Edits to a nanobody directed at a NarL/FixJ response regulator

The nanobody covers a surface of helices, loops and strands where exposed leucine and isoleucine side chains lie among charged residues and accessible backbone groups. This surface belongs to the target, a DNA-binding response regulator of the NarL/FixJ family from Actinomycetes. All structures and outcomes here are computed, and none rests on measurement.

Target sequence: MKRPGPIRVVLVDDHTLFREGLKEVLGTASDIEIVGAGGSGPEAVELTAEHEPDVLLLDVEMPGAGVTATIRQVLGQRPDTQIIVLTMHDDAELVREVLEAGASAYLLKTILRDELLAAVRSVRSSANILLAVSRGTVEQLDRRPPGSGGPGEALTQREREIMILASDALSNQQIASRLHITEATVKRHLTNAYAKLNAVSRVDAIRKAVARRIIPDGRRLSR

Starting nanobody: EVQLVESGGGLVQPGRSLTLSCAASGFPFFQNAMGWYRQAPGKQRELVAAILLSRINYADSVKGRFTISRDNAKNSIYLQMNSLRPEDTALYYCAKLRRYGGDILPGPSPDYWGQGTQVTVSS

The two are predicted to dock like this:
């Protein structure tokens, strides 16, 4: 039986101070070796191709095509690499998208040092997906996808957030980038919100949401 | 420990329907990929259908006839098999899947298998 070598890790986060902190934390473990570090999605793809790591620690908030595209590109080249997403965002829709793209774990950056080390060790040896998010986020993931709501039902918190951004004239792509979700997910939430508002268009939905005081009126001069 | 228990197999005439069930335990159910495989006599085991959260994949040979579904409250997955054909005769396995690449792919290695339930389609 072959002894396993150290777990080879690439870490990618565009925040220099946090990246150095991760190097320090991972460096405390003799069974973990950092083989590369970067600050962008393209670097994640390049470094994983170059180093063939066991684990990629990947931040969500990076310039470029976004975390799900980066995950798919990495796994297209290195299907055996286990991807751990680290993020400040406690968001069920982002968790769903990241897991559906192929990540092995989704962890909040608020996790403790020993929890991070345990996760790195676990994703190499276990097929279970790891989550370290709030109980409320877990409960949202356990429920069926939205889309069963009808007229008169209240907007969810996420639908309200998206409607506010839409009322500020952001496109679906801009909303998706702001919230770190896909454009398809934004469209799904808008469709659900339109049904709940009994709206026939984006402009109609915004008008109805403002009139019903579901979202703020950001246009004083256009009363 | 992981347990996967299939049920619902049987003998059925061509053109008829059958529903398979799989009860799962021993792991966090809703966040893991699950699927159905089948093995016909003399053939290799092949993926029939897979499900992860809202993402579903089917083998080309069953698209439009088979439907996979999931009930998280019961920790169960189902396979509704319509318009059954003699070539659907096989031992059907529930599996806890490992993701491979960016997709839910027919594994070289699902993590765990059930014992299987026999489906026989004959006139």

Numbering is sequential along each chain rather than by an antibody scheme. Each candidate is made from the running best, initially the starting nanobody, and compared with it. Edits carry forward only when their candidate becomes the running best.

(1) Editing K to S at position 96 in CDR3 gives a predicted loss. The lysine hydrogen bonds to target N128, and serine is probably too short to span that distance. The candidate has no reliably modelled pose in which to check this.

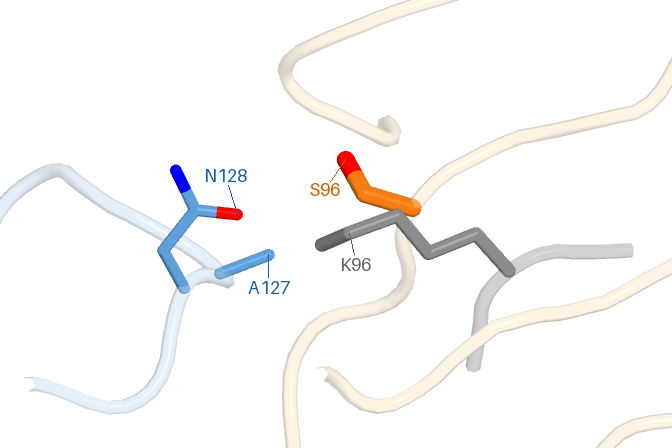
K to S at position 96 is shown near target A127 and N128, with the old side chain gray, the new one orange and target residues blue. Only one of the repeated predictions is pictured each time, with dashes for its possible hydrogen bonds; the description keeps to bonds found in a majority of the models.

(2) With L to I at position 53 in CDR2, the modelled interface deteriorates. The leucine rests against target R96, L99 and E100 on a helix, while the isoleucine candidate cannot be placed with confidence. As the two residues are isomers, shape seems to matter here beyond hydrophobicity.

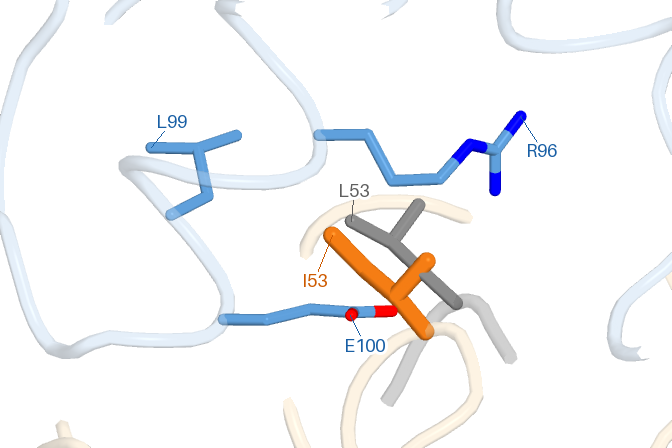
L to I at position 53 is shown with target R96, L99 and E100.

(3) Two CDR3 edits, G to R at position 101 and G to S at position 102, make a poorer predicted binder. Both glycines graze target L75, the first also lying near target P79 and the second near target E100 and A101. The new pose is uncertain; either added side chain might crowd the loop or restrict its backbone.

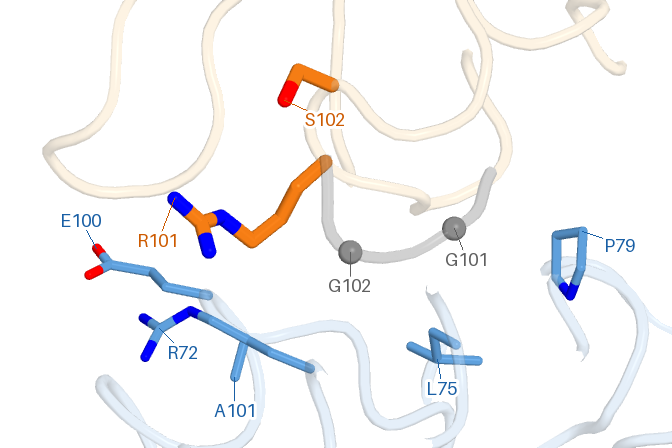
G to R at position 101 and G to S at position 102 are overlaid on the earlier pose near target L75, P79 and E100.

(4) Combining N to S at position 32 with G to L at position 101 is predicted to weaken binding. In CDR1, binder N32 hydrogen bonds to the backbone of target I129. Serine may fall short of it, or leucine may crowd CDR3 near target L75 and P79, but no dependable pose emerges to distinguish these possibilities.

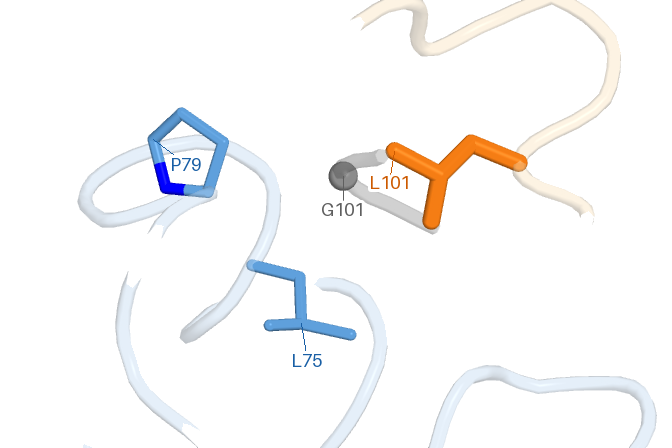
G to L at position 101 is overlaid on the earlier pose beside target L75 and P79.

(5) P to N at position 28 and D to M at position 111 together bring a predicted loss. The CDR1 proline only brushes target N128, and the CDR3 aspartate lies against target A127. These modest contacts do not explain the result, and the candidate's placement is unresolved.

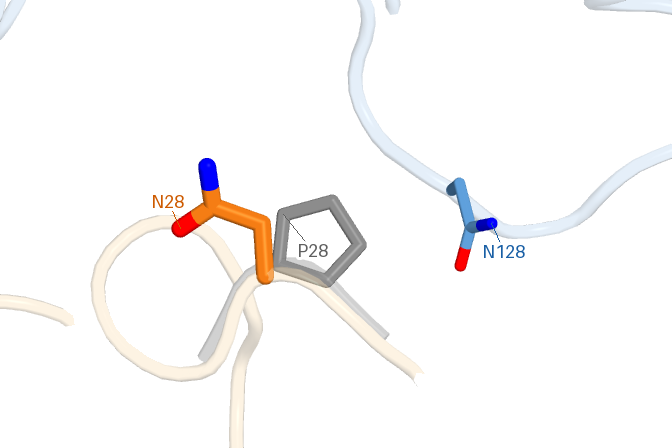
P to N at position 28 is overlaid on the earlier pose next to target N128.

(6) Editing F to L at position 30 in CDR1 gives a large predicted gain, and this candidate becomes the running best. Phenylalanine contacts target V138, L141 and D142; leucine keeps the latter two. Meanwhile, binder R99 gains hydrogen bonds to target Q82 and the backbone of target P79 and T81. The smaller side chain may let the nanobody settle so that CDR3 engages more fully.

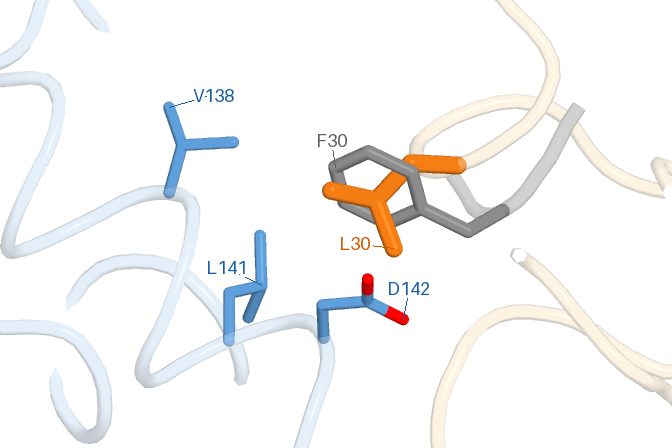
F to L at position 30 is shown with target V138, L141 and D142.

(7) With Q to M at position 31 in CDR1, the modelled interface deteriorates sharply. Glutamine lies against target I129 and L131 and hydrogen bonds to the I129 backbone. Methionine cannot replace that bond and may also fit poorly against these side chains. Without a trustworthy pose, the cause stays open.

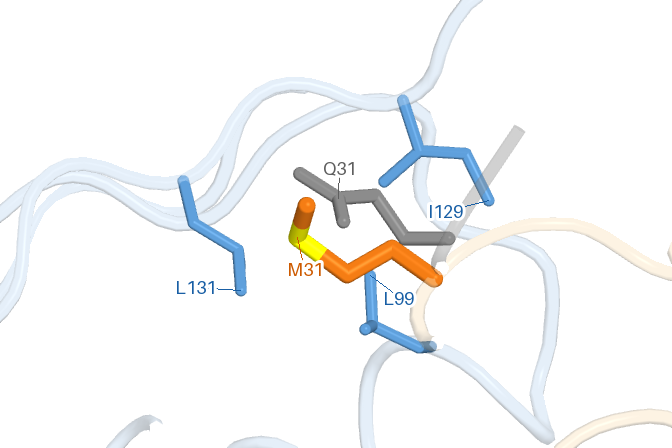
Q to M at position 31 appears beside target L99, I129 and L131.

(8) S to D at position 54, R to K at position 55, I to L at position 104 and D to A at position 111 yield a better predicted binder, the new running best. In CDR2, the serine's hydrogen bond to target R96 becomes a salt bridge, and the aspartate also meets target P145, although it sits near the like charge of target E100. Binder K55 preserves the arginine's contacts with E100. In CDR3, position 104 has no consistent contact, and position 111 still skims target A127.

Elsewhere, binder K96 gains a hydrogen bond to the target A127 backbone, binder N72 stops packing against target D142, and binder R99 loses a hydrogen bond to target Q82. The salt bridge plausibly helps, but no edit can be credited alone.

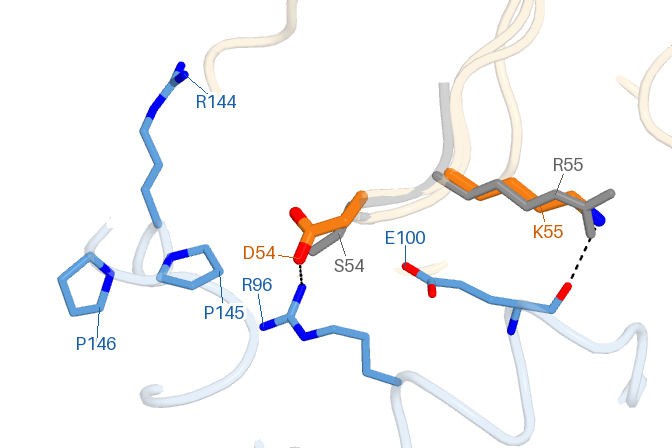
S to D at position 54 and R to K at position 55 are shown with target R96, E100 and P145.

(9) D to V at position 54 is predicted to weaken binding greatly. The edit removes the charge that pairs with target R96, and no convincing pose remains. A branched, nonpolar side chain probably suits the charged surroundings of target R96 and E100 less well than a short polar one.

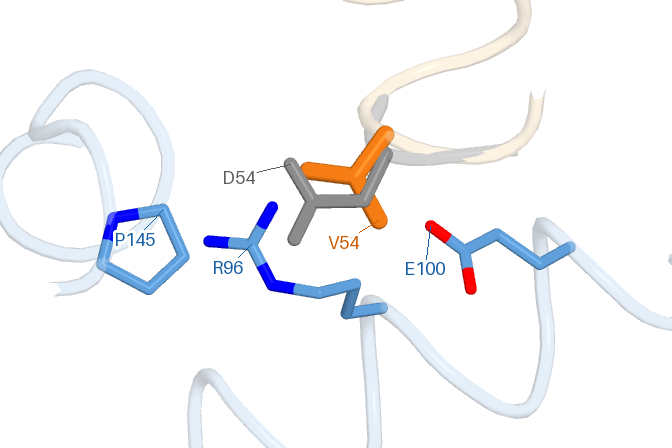
D to V at position 54 is overlaid on the earlier pose near target R96, E100 and P145.

(10) The candidate with L to F at position 30, Q to I at position 31, K to R at position 55 and Y to L at position 100 shows a large predicted loss. Phenylalanine again reaches target V138. Isoleucine contacts target L99 and L131 but lacks the glutamine's hydrogen bond, arginine approaches the like charge of target R72, and leucine at 100 gives up the tyrosine's packing against target P79. Binder N72 also loses its hydrogen bond to target D142. Reversing the edit of candidate 6 probably contributes, though the effects cannot be separated.

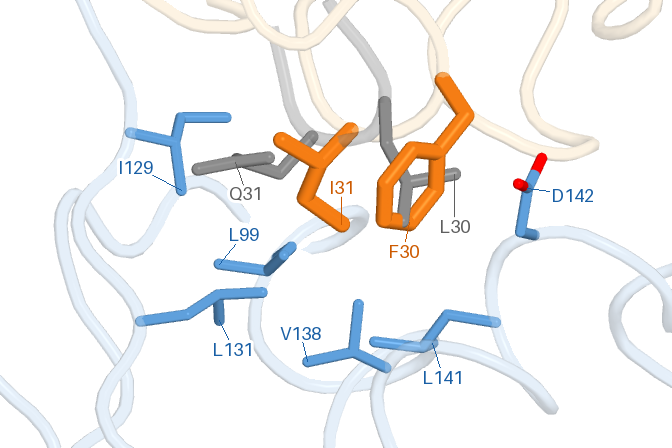
Q to I at position 31 and L to F at position 30 appear with target L99, L131, V138 and L141.

(11) L to I at position 52, L to P at position 53, D to E at position 54 and G to S at position 102 make a far poorer predicted binder. In the running best, binder L52 contacts target I129, while binder L53 and D54 lie along the helix bearing target R96 and E100. The candidate finds no settled pose. Proline could distort CDR2, but any of the edits may contribute.

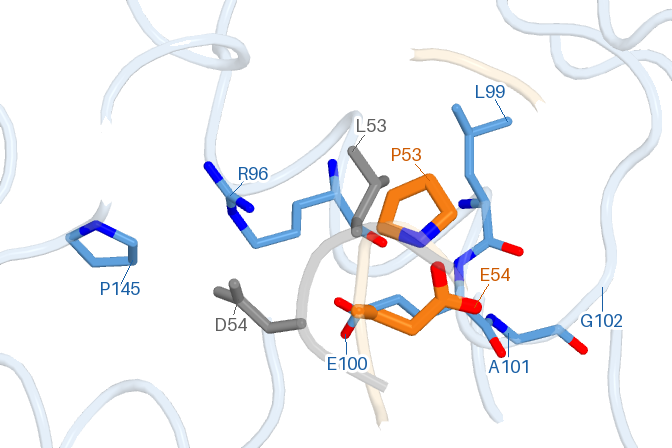
D to E at position 54 and L to P at position 53 are overlaid on the earlier pose near target R96, L99 and E100.

(12) With F to S at position 27, N to D at position 32, L to K at position 52 and G to A at position 101, the modelled interface deteriorates severely. Beforehand, binder F27 grazes target N128, binder N32 and L52 meet target I129, and binder G101 shares a backbone hydrogen bond with target P79. Placing charges beside the nonpolar I129 may be costly, although the new arrangement is too uncertain to tell.

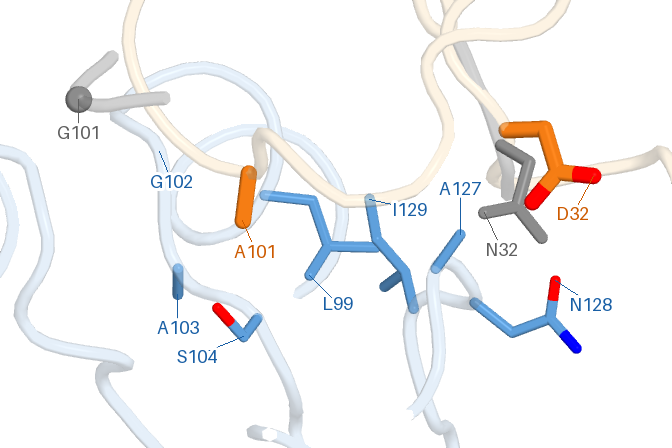
G to A at position 101 and N to D at position 32 are overlaid on the earlier pose with target G102, N128 and I129.

(13) G to E at position 102 alone produces a large predicted loss. This CDR3 glycine lightly touches target L75, E100, A101 and G102, and its replacement leaves no reliable pose. The site may have little room for a side chain, and glutamate could additionally repel target E100.

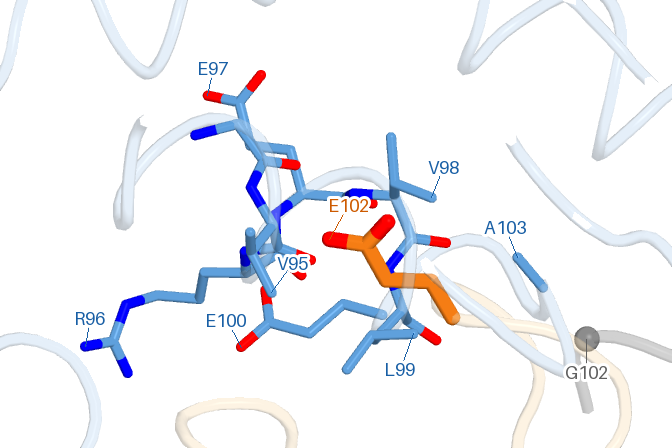
G to E at position 102 is shown with target R96, E97, L99 and E100.

(14) Pairing N to L at position 32 with L to R at position 53 is predicted to weaken binding markedly. A leucine side chain cannot reproduce the asparagine's hydrogen bond to the target I129 backbone, and arginine puts a positive charge where binder L53 meets target R96 and L99. Either could explain why the complex is no longer well defined.

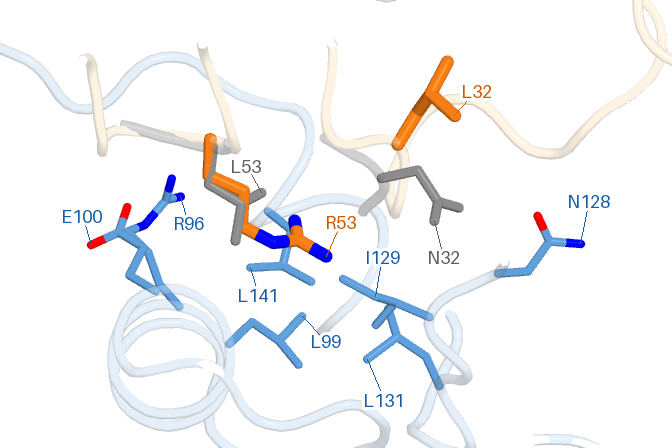
L to R at position 53 and N to L at position 32 appear with target R96, L99, N128 and I129.

(15) D to L at position 54 with G to N at position 102 gives a much poorer predicted binder. Leucine cannot form the aspartate's salt bridge to target R96, and asparagine adds bulk where glycine skims the target. The pose is uncertain, but the result agrees with the single edits in candidates 9 and 13.

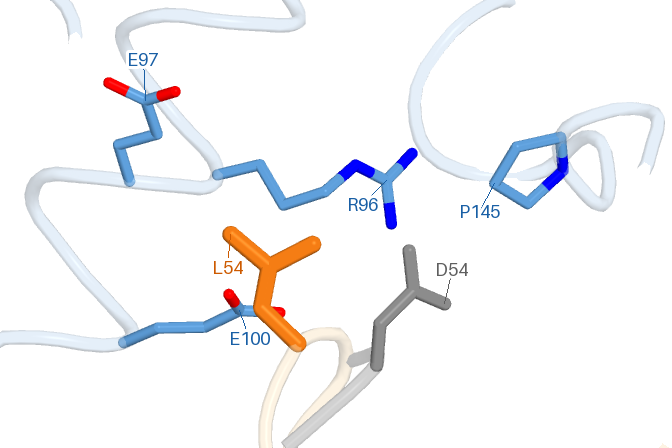
D to L at position 54 is shown beside target R96, E100 and P145.

(16) With L to S at position 30 and Q to I at position 31, the modelled interface improves, and the candidate becomes the running best. Serine trades packing against target L141 and D142 for a hydrogen bond to D142. Isoleucine loses the glutamine's hydrogen bond but stays against target I129 and L131, which suit its nonpolar side chain. Binder R98 newly engages target S125 and S126, binder N72 shifts its hydrogen bond to the target D142 backbone, and binder K55 loses its bond to the target E100 backbone. Isoleucine also occurs in candidate 10, so the accompanying edits evidently matter.

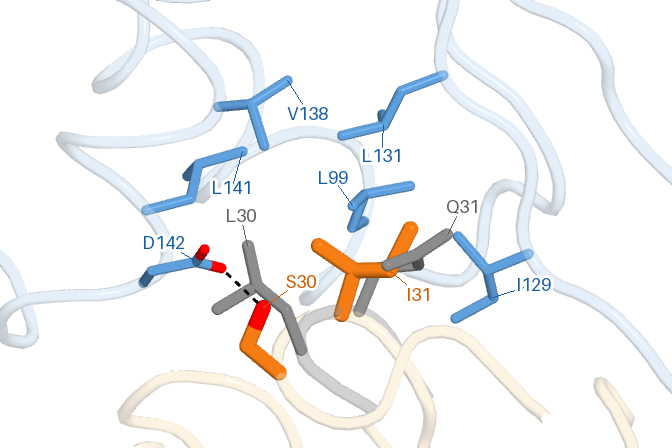
Q to I at position 31 and L to S at position 30 are shown with target I129, L131, L141 and D142.

(17) I to Y at position 31, D to M at position 54, Y to M at position 100 and A to D at position 111 bring a large predicted loss. The new tyrosine extends to target V138 and L141, methionine at 54 lies against target R96, and position 111 still meets target A127. Methionine at 100, however, loses the packing against target P79 and D80, and binder R98 and R99 rearrange their hydrogen bonds. Disturbing CDR3 or removing polarity at 54 may outweigh the added contacts.

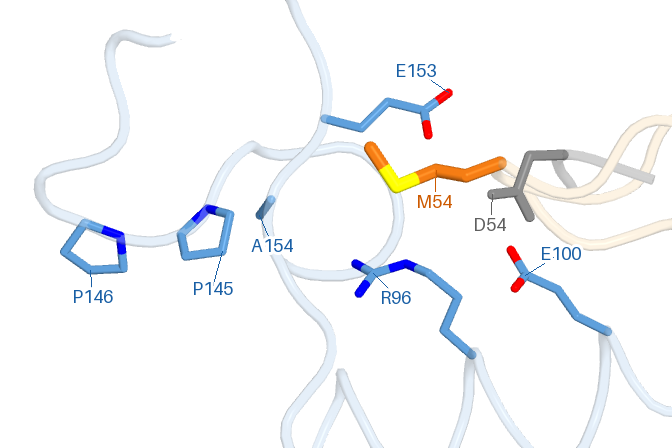
D to M at position 54 appears with target R96, E100 and P145.

Candidate 16 is the best overall and a far better predicted binder than the start. Its net edits are F to S at position 30, Q to I at position 31, S to D at position 54, R to K at position 55, I to L at position 104 and D to A at position 111.

Final nanobody: EVQLVESGGGLVQPGRSLTLSCAASGFPFSINAMGWYRQAPGKQRELVAAILLDKINYADSVKGRFTISRDNAKNSIYLQMNSLRPEDTALYYCAKLRRYGGDLLPGPSPAYWGQGTQVTVSS

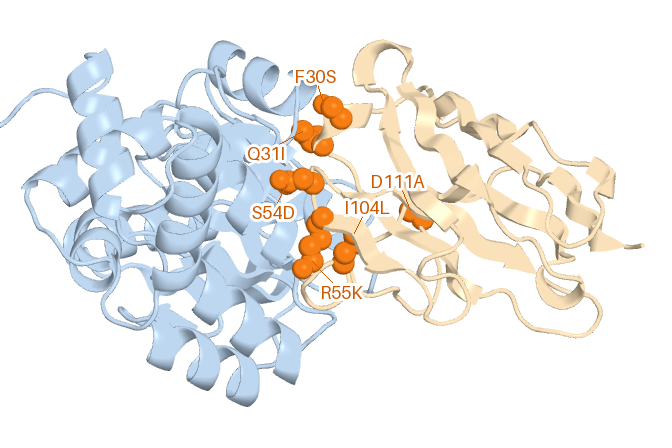
The whole final complex shows the target in pale blue, the binder in pale orange and side chains that differ from the start as orange spheres.

In CDR1, the predictions favor a residue smaller than phenylalanine at position 30, near target D142, and asparagine at 32 for the target I129 backbone. Position 31 covers target I129 and L131 as glutamine or, alongside serine at 30, as isoleucine. In CDR2, they favor leucines at 52 and 53 around target L99 and a short polar residue at 54, with the backbone at 54 and 55 bonding to target E100.

In CDR3, the favored design uses the long, hydrogen-bonding side chains of K96, R98 and R99 along the target stretch from S125 to I129. Its aromatic Y100 rests on target P79, its D103 pairs with target R72, and glycines occupy 101 and 102.

Single edits argue most directly against serine at 96, isoleucine at 53, methionine at 31, valine at 54 and glutamate at 102. Combined edits suggest, less certainly, avoiding other nonpolar residues at 54 and replacements for binder N32, Y100 or G101.